Design review of a minibinder against a bacterial metal-sulfur cluster assembly factor

The starting design was a three-helix, 63-residue minibinder that laid its first two helices against the target, a bacterial metal-sulfur cluster assembly factor.

Target sequence: MSREMQLTPKVLRESVEAALARVVDPCSIATGVPISLPEMGLVERIEIDEGAVAVTLRLTSPICLQVGNIVSAVEERIGSIEGVTSARCEVNPAGEWLPTMMSTTAREELRRRRNERNLAVAPAAGIAR

Starting binder sequence: SRFREYFRRKFEKIREEAEETGEDPEEILEEYMEIFFSSLRDGELTEEEAEEFYISFYRAFME

Folding the sequences together gives this model.
């Protein structure tokens, strides 16, 4: 397509990263702090070959039931980027996730939210839930 | 439970990461538990499965 000829690899990669930033991790929604896939540290690799984009994810849990929804959302958003001819997303089953892979901002927001819950609703016995 | 070895490995990696970064391993563990248990409370697992998972995780950490 003619617009593909106008895009540099750097611009395309930035567009892919921006698209990924719009996909919220369902597990983070449950915490009350919606966090995108990149900020959660769930994006393991992005491969771009001309217009072919392949994204590899890791997950926070081996029992995530939302995998299909996440993969579909990623493929749909990336496939809608001008210049992308194919979009593929898969999960690395051997991927290891640690909280330190989250962005500093995400970790701080989660800590703040947790502290607010403990002060407002936590039992007097100090049980964290 | 078949998650026991998974948690042991995760626990070891948390301790290794804390040593590498200089962070408090209990803080990293708390962050992990918050993400995991919040998703369990949204009904991905039954209450019995979630409690078994929670107890297994605490047992592995306290060892």
């Amino acid at each position: 397509m003619s617009r593909e000829m106008q895009l540099t690899p750097k611009v395309l990669r930035e567009s892919v990263e921006a698209a990924l930033a719009r996909v919220v991790d369902p597990c983070s929604i449950a915490t009350g702090v919606p966090i995108s896939l990149p900020e959660m540290g769930l994006v393991e690799r992005i491969e771009i070959d001309e217009g072919a984009v392949a994204v590899t994810l890791r997950l926070t849990s081996p029992i995530c039931l939302q995998v299909g929804n996440i993969v579909s959302a990623v493929e749909e958003r990336i496939g809608s980027i001008e210049g992308v001819t194919s979009a593929r997303c898969e999960v690395n089953p051997a991927g290891e996730w640690l909280p330190t892979m989250m962005s500093t901002t995400a970790r701080e927001e989660l800590r703040r939210r947790r502290n607010e819950r403990n002060l407002a609703v936590a039992p007097a016995a100090g049980i964290a839930r | 439970s078949r998650f026991r070895e998974y948690f042991r490995r995760k626990f070891e990696k948390i301790r290794e990461e804390a040593e590498e970064t200089g962070e408090d391993p209990e803080e990293i563990l708390e962050e992990y538990m918050e993400i995991f248990f919040s998703s369990l409370r949204d009904g991905e697992l039954t209450e019995e499965e979630a409690e078994e998972f929670y107890i297994s995780f605490y047992r592995a950490f306290m060892e």

Binder helix 1 ran along the target's Glu96 to Thr100 stretch. Helix 2 presented acidic side chains to target Arg107, Arg111, Arg114 and Arg117, and nonpolar ones to target Met40, Trp97, Pro99 and the loop around Ser61. All structures came from modelling, and all binding effects were predicted from them rather than measured. Each variant made replacements in the parent, the best binder at that point.

1. The replacements p.Lys10Asn, p.Lys13Arg and p.Glu27Asp were predicted to diminish binding greatly. Binder Lys10 had formed a salt bridge with target Glu96 and a hydrogen bond to the Trp97 backbone, and Asn10 kept neither. Asp27 gave up the bridges to target Arg111 and Arg114. The shorter side chains probably lacked reach, and a new bridge from Arg13 to target Glu96 did not compensate.

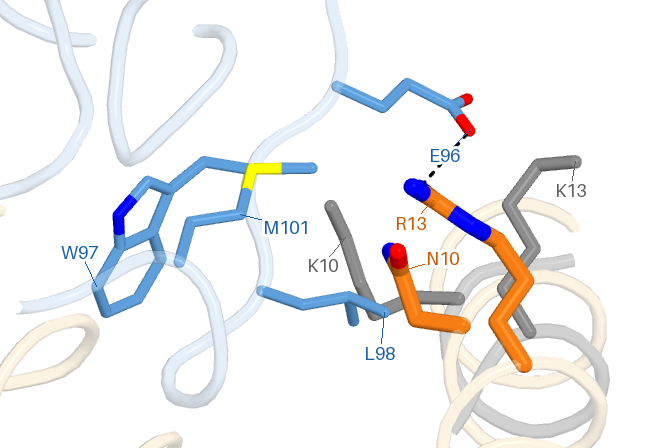
Binder p.Lys13Arg and p.Lys10Asn (old side chains gray, new orange) with target Glu96, Trp97 and Leu98 (blue). Dashes in these pictures mark polar contacts in a single prediction; some don't hold up in repeat predictions, and the text doesn't count them.

2. With p.Lys13Leu, p.Tyr32Phe and p.Tyr58Phe, predicted binding was improved, and this variant became the parent. Leu13 still lay against target Glu96 and Leu98, perhaps suiting the nonpolar Leu98 better than lysine had. Phe32 kept target Pro99 but lost Trp97, while binder position 58 had no lasting contact before or after. No single replacement could be credited.

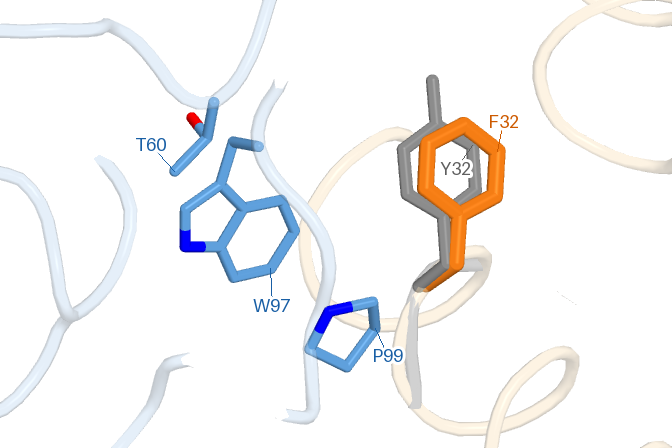
Binder p.Tyr32Phe with target Thr60, Trp97 and Pro99.

3. The predicted effect of p.Glu17Gly, p.Glu31Gln and p.Phe53Tyr was negative. Gly17 lost contact with target Leu98 and the hydrogen bond to Thr100, and may also have loosened helix 1. Gln31 exchanged a salt bridge to target Arg107 for hydrogen bonding, while Tyr53 still met target Ile63.

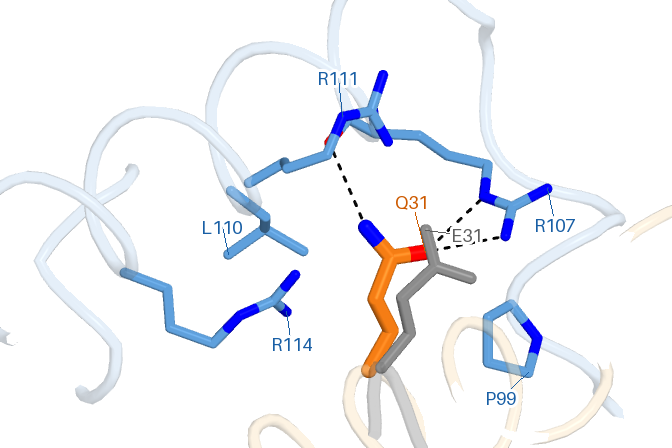
Binder p.Glu31Gln with target Pro99, Arg107 and Arg111.

4. Combining p.Ile28Gly, p.Glu31Arg and p.Ser39Asp sharply reduced predicted binding. The variant could not be placed reliably on the target, so its contacts were unknown. In the parent, Ile28 had covered target Pro99 and Thr100, and Glu31 had paired with target Arg107. Removing that packing and reversing the charge beside an arginine were plausible causes.

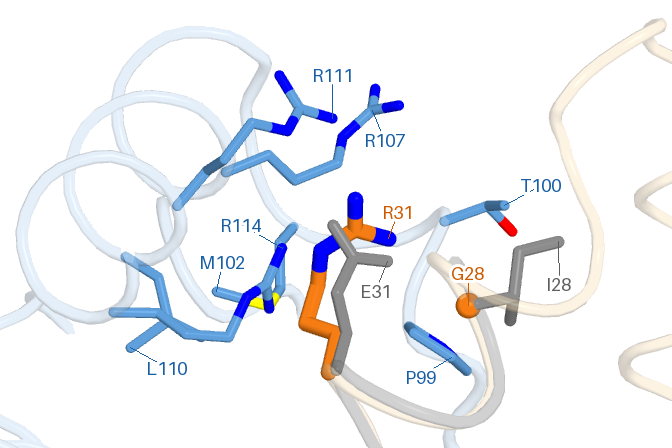
Binder p.Glu31Arg and p.Ile28Gly with target Pro99, Thr100 and Arg107.

5. Together, p.Ser39Asp, p.Gly43Ser and p.Phe53Ile were predicted to boost binding, and all were carried forward. Asp39 stayed against target Cys27 and added hydrogen bonds to Thr60 and Ser61. Ser43 and Ile53 only grazed target Ile63, but binder Phe36 and Leu40 now rested on it. A closer fit to this loop may have explained the gain, which also suggested that Asp39 had not been the main problem in variant 4.

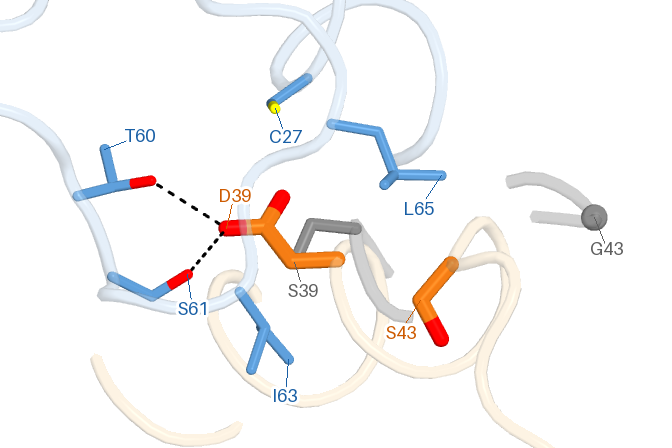
Binder p.Ser39Asp and p.Gly43Ser with target Cys27, Thr60, Ser61 and Ile63.

6. For p.Lys10Thr, p.Leu45Ser and p.Ile53Leu, the predicted effect was strongly negative. Thr10 lost the lysine's bonds to target Glu96 and the Trp97 backbone. Binder positions 45 and 53 gave up marginal contacts with target Ile63, and binder Glu44 left target Leu65. The resemblance to variant 1 pointed to Lys10, without isolating it.

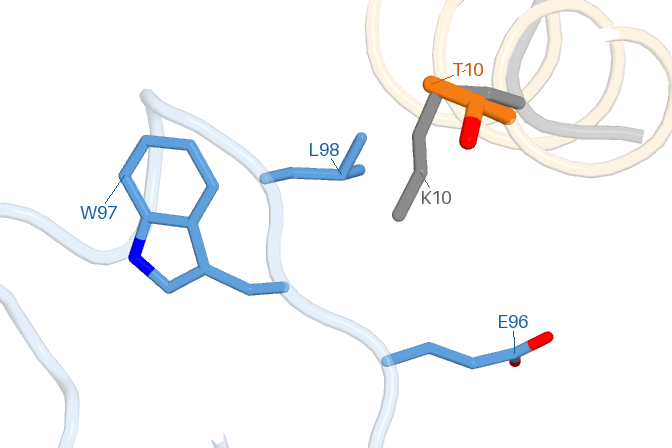
Binder p.Lys10Thr with target Glu96, Trp97 and Leu98.

7. A variant carrying p.Leu13Phe, p.Asp42Met and p.Ser43Phe had greatly reduced predicted binding. Modelling gave no trustworthy arrangement of the complex, leaving no contacts to explain the result. The parent's Leu13 had sat against target Glu96 and Leu98, Asp42 against target Ala30, and Ser43 near target Ile63. Bulkier side chains may have crowded these sites.

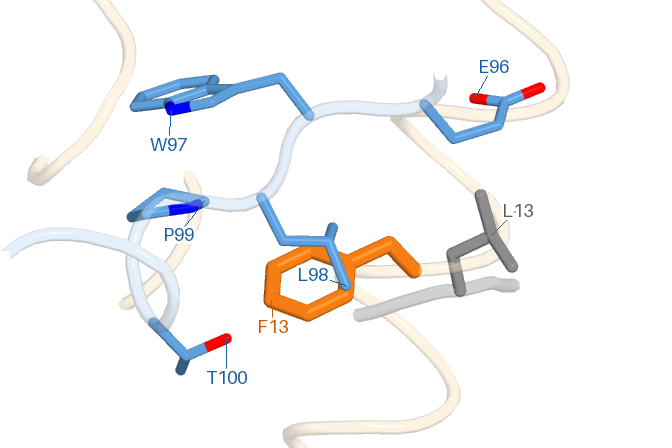
Binder p.Leu13Phe, overlaid on the parent's pose, with target Glu96 through Thr100.

8. The set p.Ile35Trp, p.Asp39Trp and p.Asp42Val was predicted to diminish binding severely. Trp35 reached more of the target, including Cys27, Ser28 and Leu110, and Val42 kept target Ala30. However, Trp39 lacked the aspartate's hydrogen bonds, and binder Phe36 and Leu40 came away from target Ile63. The large rings may have propped helix 2 off that loop.

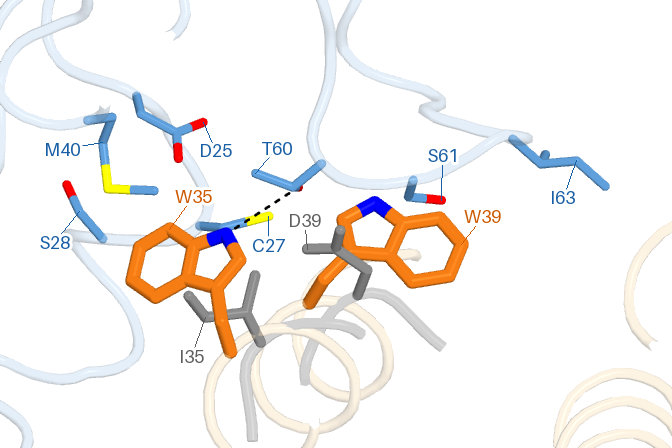
Binder p.Ile35Trp and p.Asp39Trp with target Cys27, Met40, Thr60 and Ile63.

9. After p.Glu34Asp, p.Asp39Ile and p.Leu45Met, predicted binding was improved, making this the new parent. Asp34 preserved the salt bridges to target Arg114 and Arg117. Ile39 lost the hydrogen bonds to target Thr60 and Ser61 but offered a nonpolar surface to Cys27 and Ile63. Met45 settled against target Ile63, which Leu45 had only brushed. Better hydrophobic coverage may have outweighed the lost polar bonds.

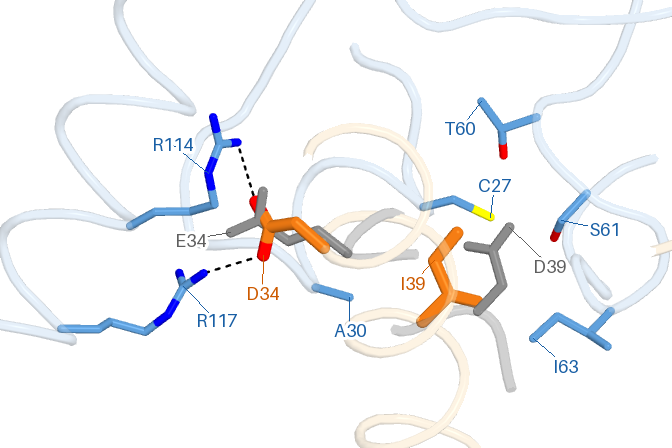
Binder p.Asp39Ile and p.Glu34Asp with target Cys27, Ile63, Arg114 and Arg117.

10. Introducing p.Phe3Met, p.Glu27Arg and p.Glu31Asp left predicted binding essentially unchanged, and the parent was retained. Asp31 bridged to target Arg111 and Arg114 as well as Arg107, but Arg27 put a positive charge near target Arg111. These effects may have cancelled. Met3 contacted target Pro62, whereas Phe3 had met target Ile63.

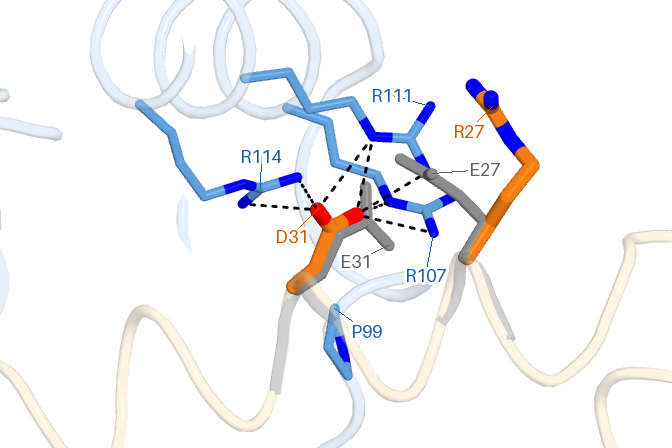
Binder p.Glu31Asp and p.Glu27Arg with target Arg107, Arg111 and Arg114.

11. The predicted effect of p.Ile28Leu, p.Phe36Ser and p.Leu40Pro was large and negative. Leu28 preserved the contacts with target Pro99 and Thr100. Ser36 gained a hydrogen bond to the backbone of target Thr60, but neither it nor Pro40 held target Ile63. Proline may also have distorted helix 2, since nearby binder Ser38 and Asp42 lost contacts too.

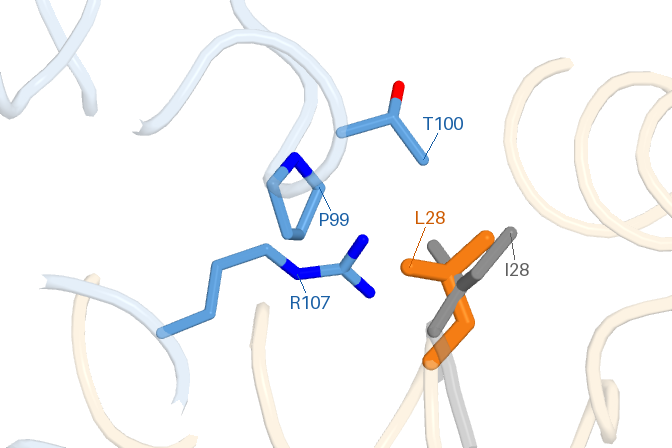
Binder p.Ile28Leu with target Pro99, Thr100 and Arg107.

12. With p.Asp34Thr, p.Phe36Ile and p.Ser38Ala, predicted binding was reduced. Neutral Thr34 could not form salt bridges with target Arg114 and Arg117. Ile36 only skimmed target Ser61 and Ile63, and binder Met45 also lost Ile63. These losses apparently outweighed new contacts, including that of Ala38 with target Ala30.

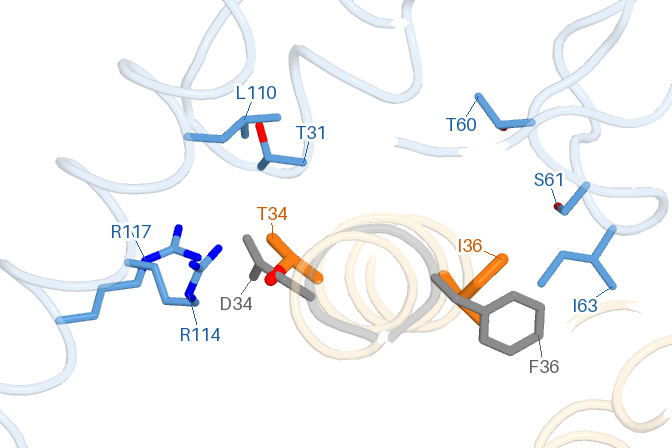
Binder p.Asp34Thr and p.Phe36Ile with target Ser61, Ile63, Arg114 and Arg117.

13. The replacements p.Glu23Met, p.Ile28Phe and p.Glu31Ser were predicted to diminish binding sharply. Binder Glu23 and Glu31 had both paired with target Arg107, and neither uncharged successor could do so. Phe28 still met target Pro99 and Thr100, although its bulk may have shifted helix 2, which lost contacts farther along. The missing charges seemed a likely contributor.

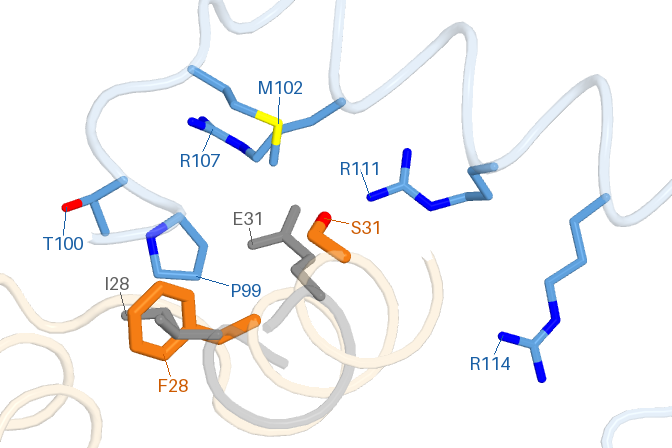
Binder p.Ile28Phe and p.Glu31Ser with target Pro99, Thr100 and Arg107.

14. Combining p.Phe3Trp, p.Phe36Leu and p.Ile39Gly had a negative predicted effect. Trp3 added target Pro62 to its contacts, but Leu36 scarcely reached target Ser61 and Ile63. Gly39 had no side chain to lay against target Cys27 and Ile63. Thinner packing from helix 2 probably cost more than the tryptophan supplied.

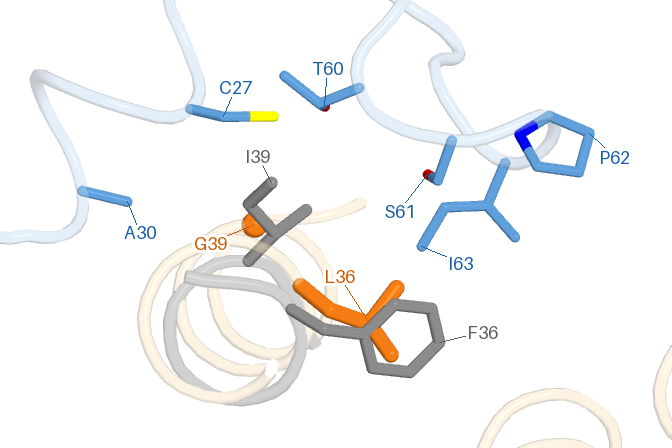
Binder p.Ile39Gly and p.Phe36Leu with target Cys27, Ser61 and Ile63.

15. For p.Glu31Trp, p.Asp34Glu and p.Ile35Trp, predicted binding was greatly reduced. Trp31 lost the salt bridge to target Arg107, and Glu34 bridged to target Arg114 but not Arg117. Trp35 spread toward target Cys27 and Thr60 while leaving Met102 and Leu110. As in variant 8, broader contact apparently did not mean a better fit.

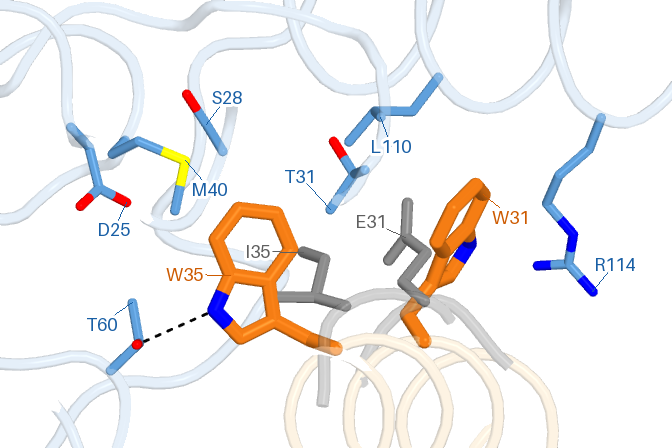
Binder p.Ile35Trp and p.Glu31Trp with target Met40, Thr60, Leu110 and Arg114.

16. The set p.Leu13Arg, p.Glu31Asp and p.Arg41Leu was predicted to diminish binding. Arg13 gained a salt bridge to target Glu96 while binder Lys10 lost its own, suggesting competition for that carboxylate. Asp31 made the same contacts as in the neutral variant 10, and binder position 41 stayed clear of the target. Arg13 was therefore the likeliest cause, though it was not tested alone.

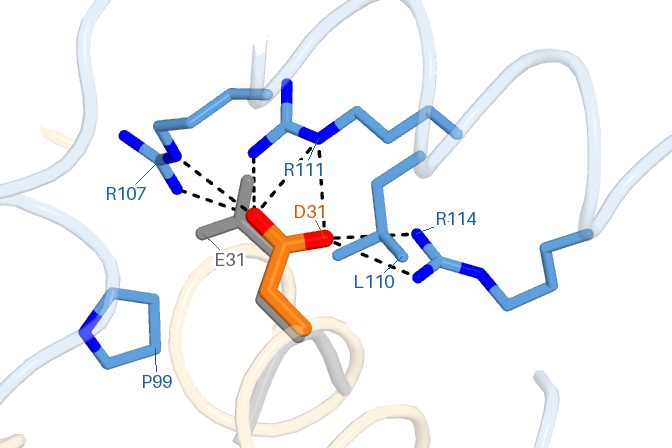
Binder p.Glu31Asp with target Pro99, Arg107, Arg111 and Arg114.

The best design was variant 9, whose predicted binding was greatly improved over the start and whose interface was modelled with confidence. It carried p.Lys13Leu, p.Tyr32Phe, p.Glu34Asp, p.Ser39Ile, p.Gly43Ser, p.Leu45Met, p.Phe53Ile and p.Tyr58Phe.

Final binder sequence: SRFREYFRRKFELIREEAEETGEDPEEILEEFMDIFFSILRDSEMTEEEAEEIYISFFRAFME

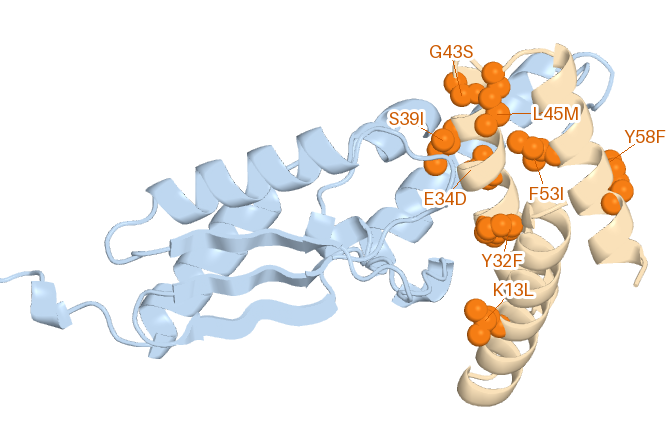
The final complex, with the target pale blue, the binder pale orange and side chains differing from the start as orange spheres.

Because replacements always came in groups, preferences at single positions remained inferences. On binder helix 1, the predictions favored Lys10 reaching target Glu96 and the Trp97 backbone, leucine at position 13 beside target Leu98, and Glu17 hydrogen bonding to target Thr100. Opposite the target's arginines, they favored acidic side chains at binder positions 23, 31 and 34.

The preferred nonpolar surface placed binder Ile28 and Phe32 over target Pro99, and binder Ile35 among target Met40, Trp97, Met102 and Leu110. Binder Phe36, Ile39, Leu40 and Met45 gathered around target Ile63, although position 39 also accommodated a hydrogen-bonding aspartate. The predictions argued against shortening binder Lys10, shrinking Phe36, removing the negative charge at 31 or 34, placing tryptophan at 35, and putting glycine or proline into the contacting helices.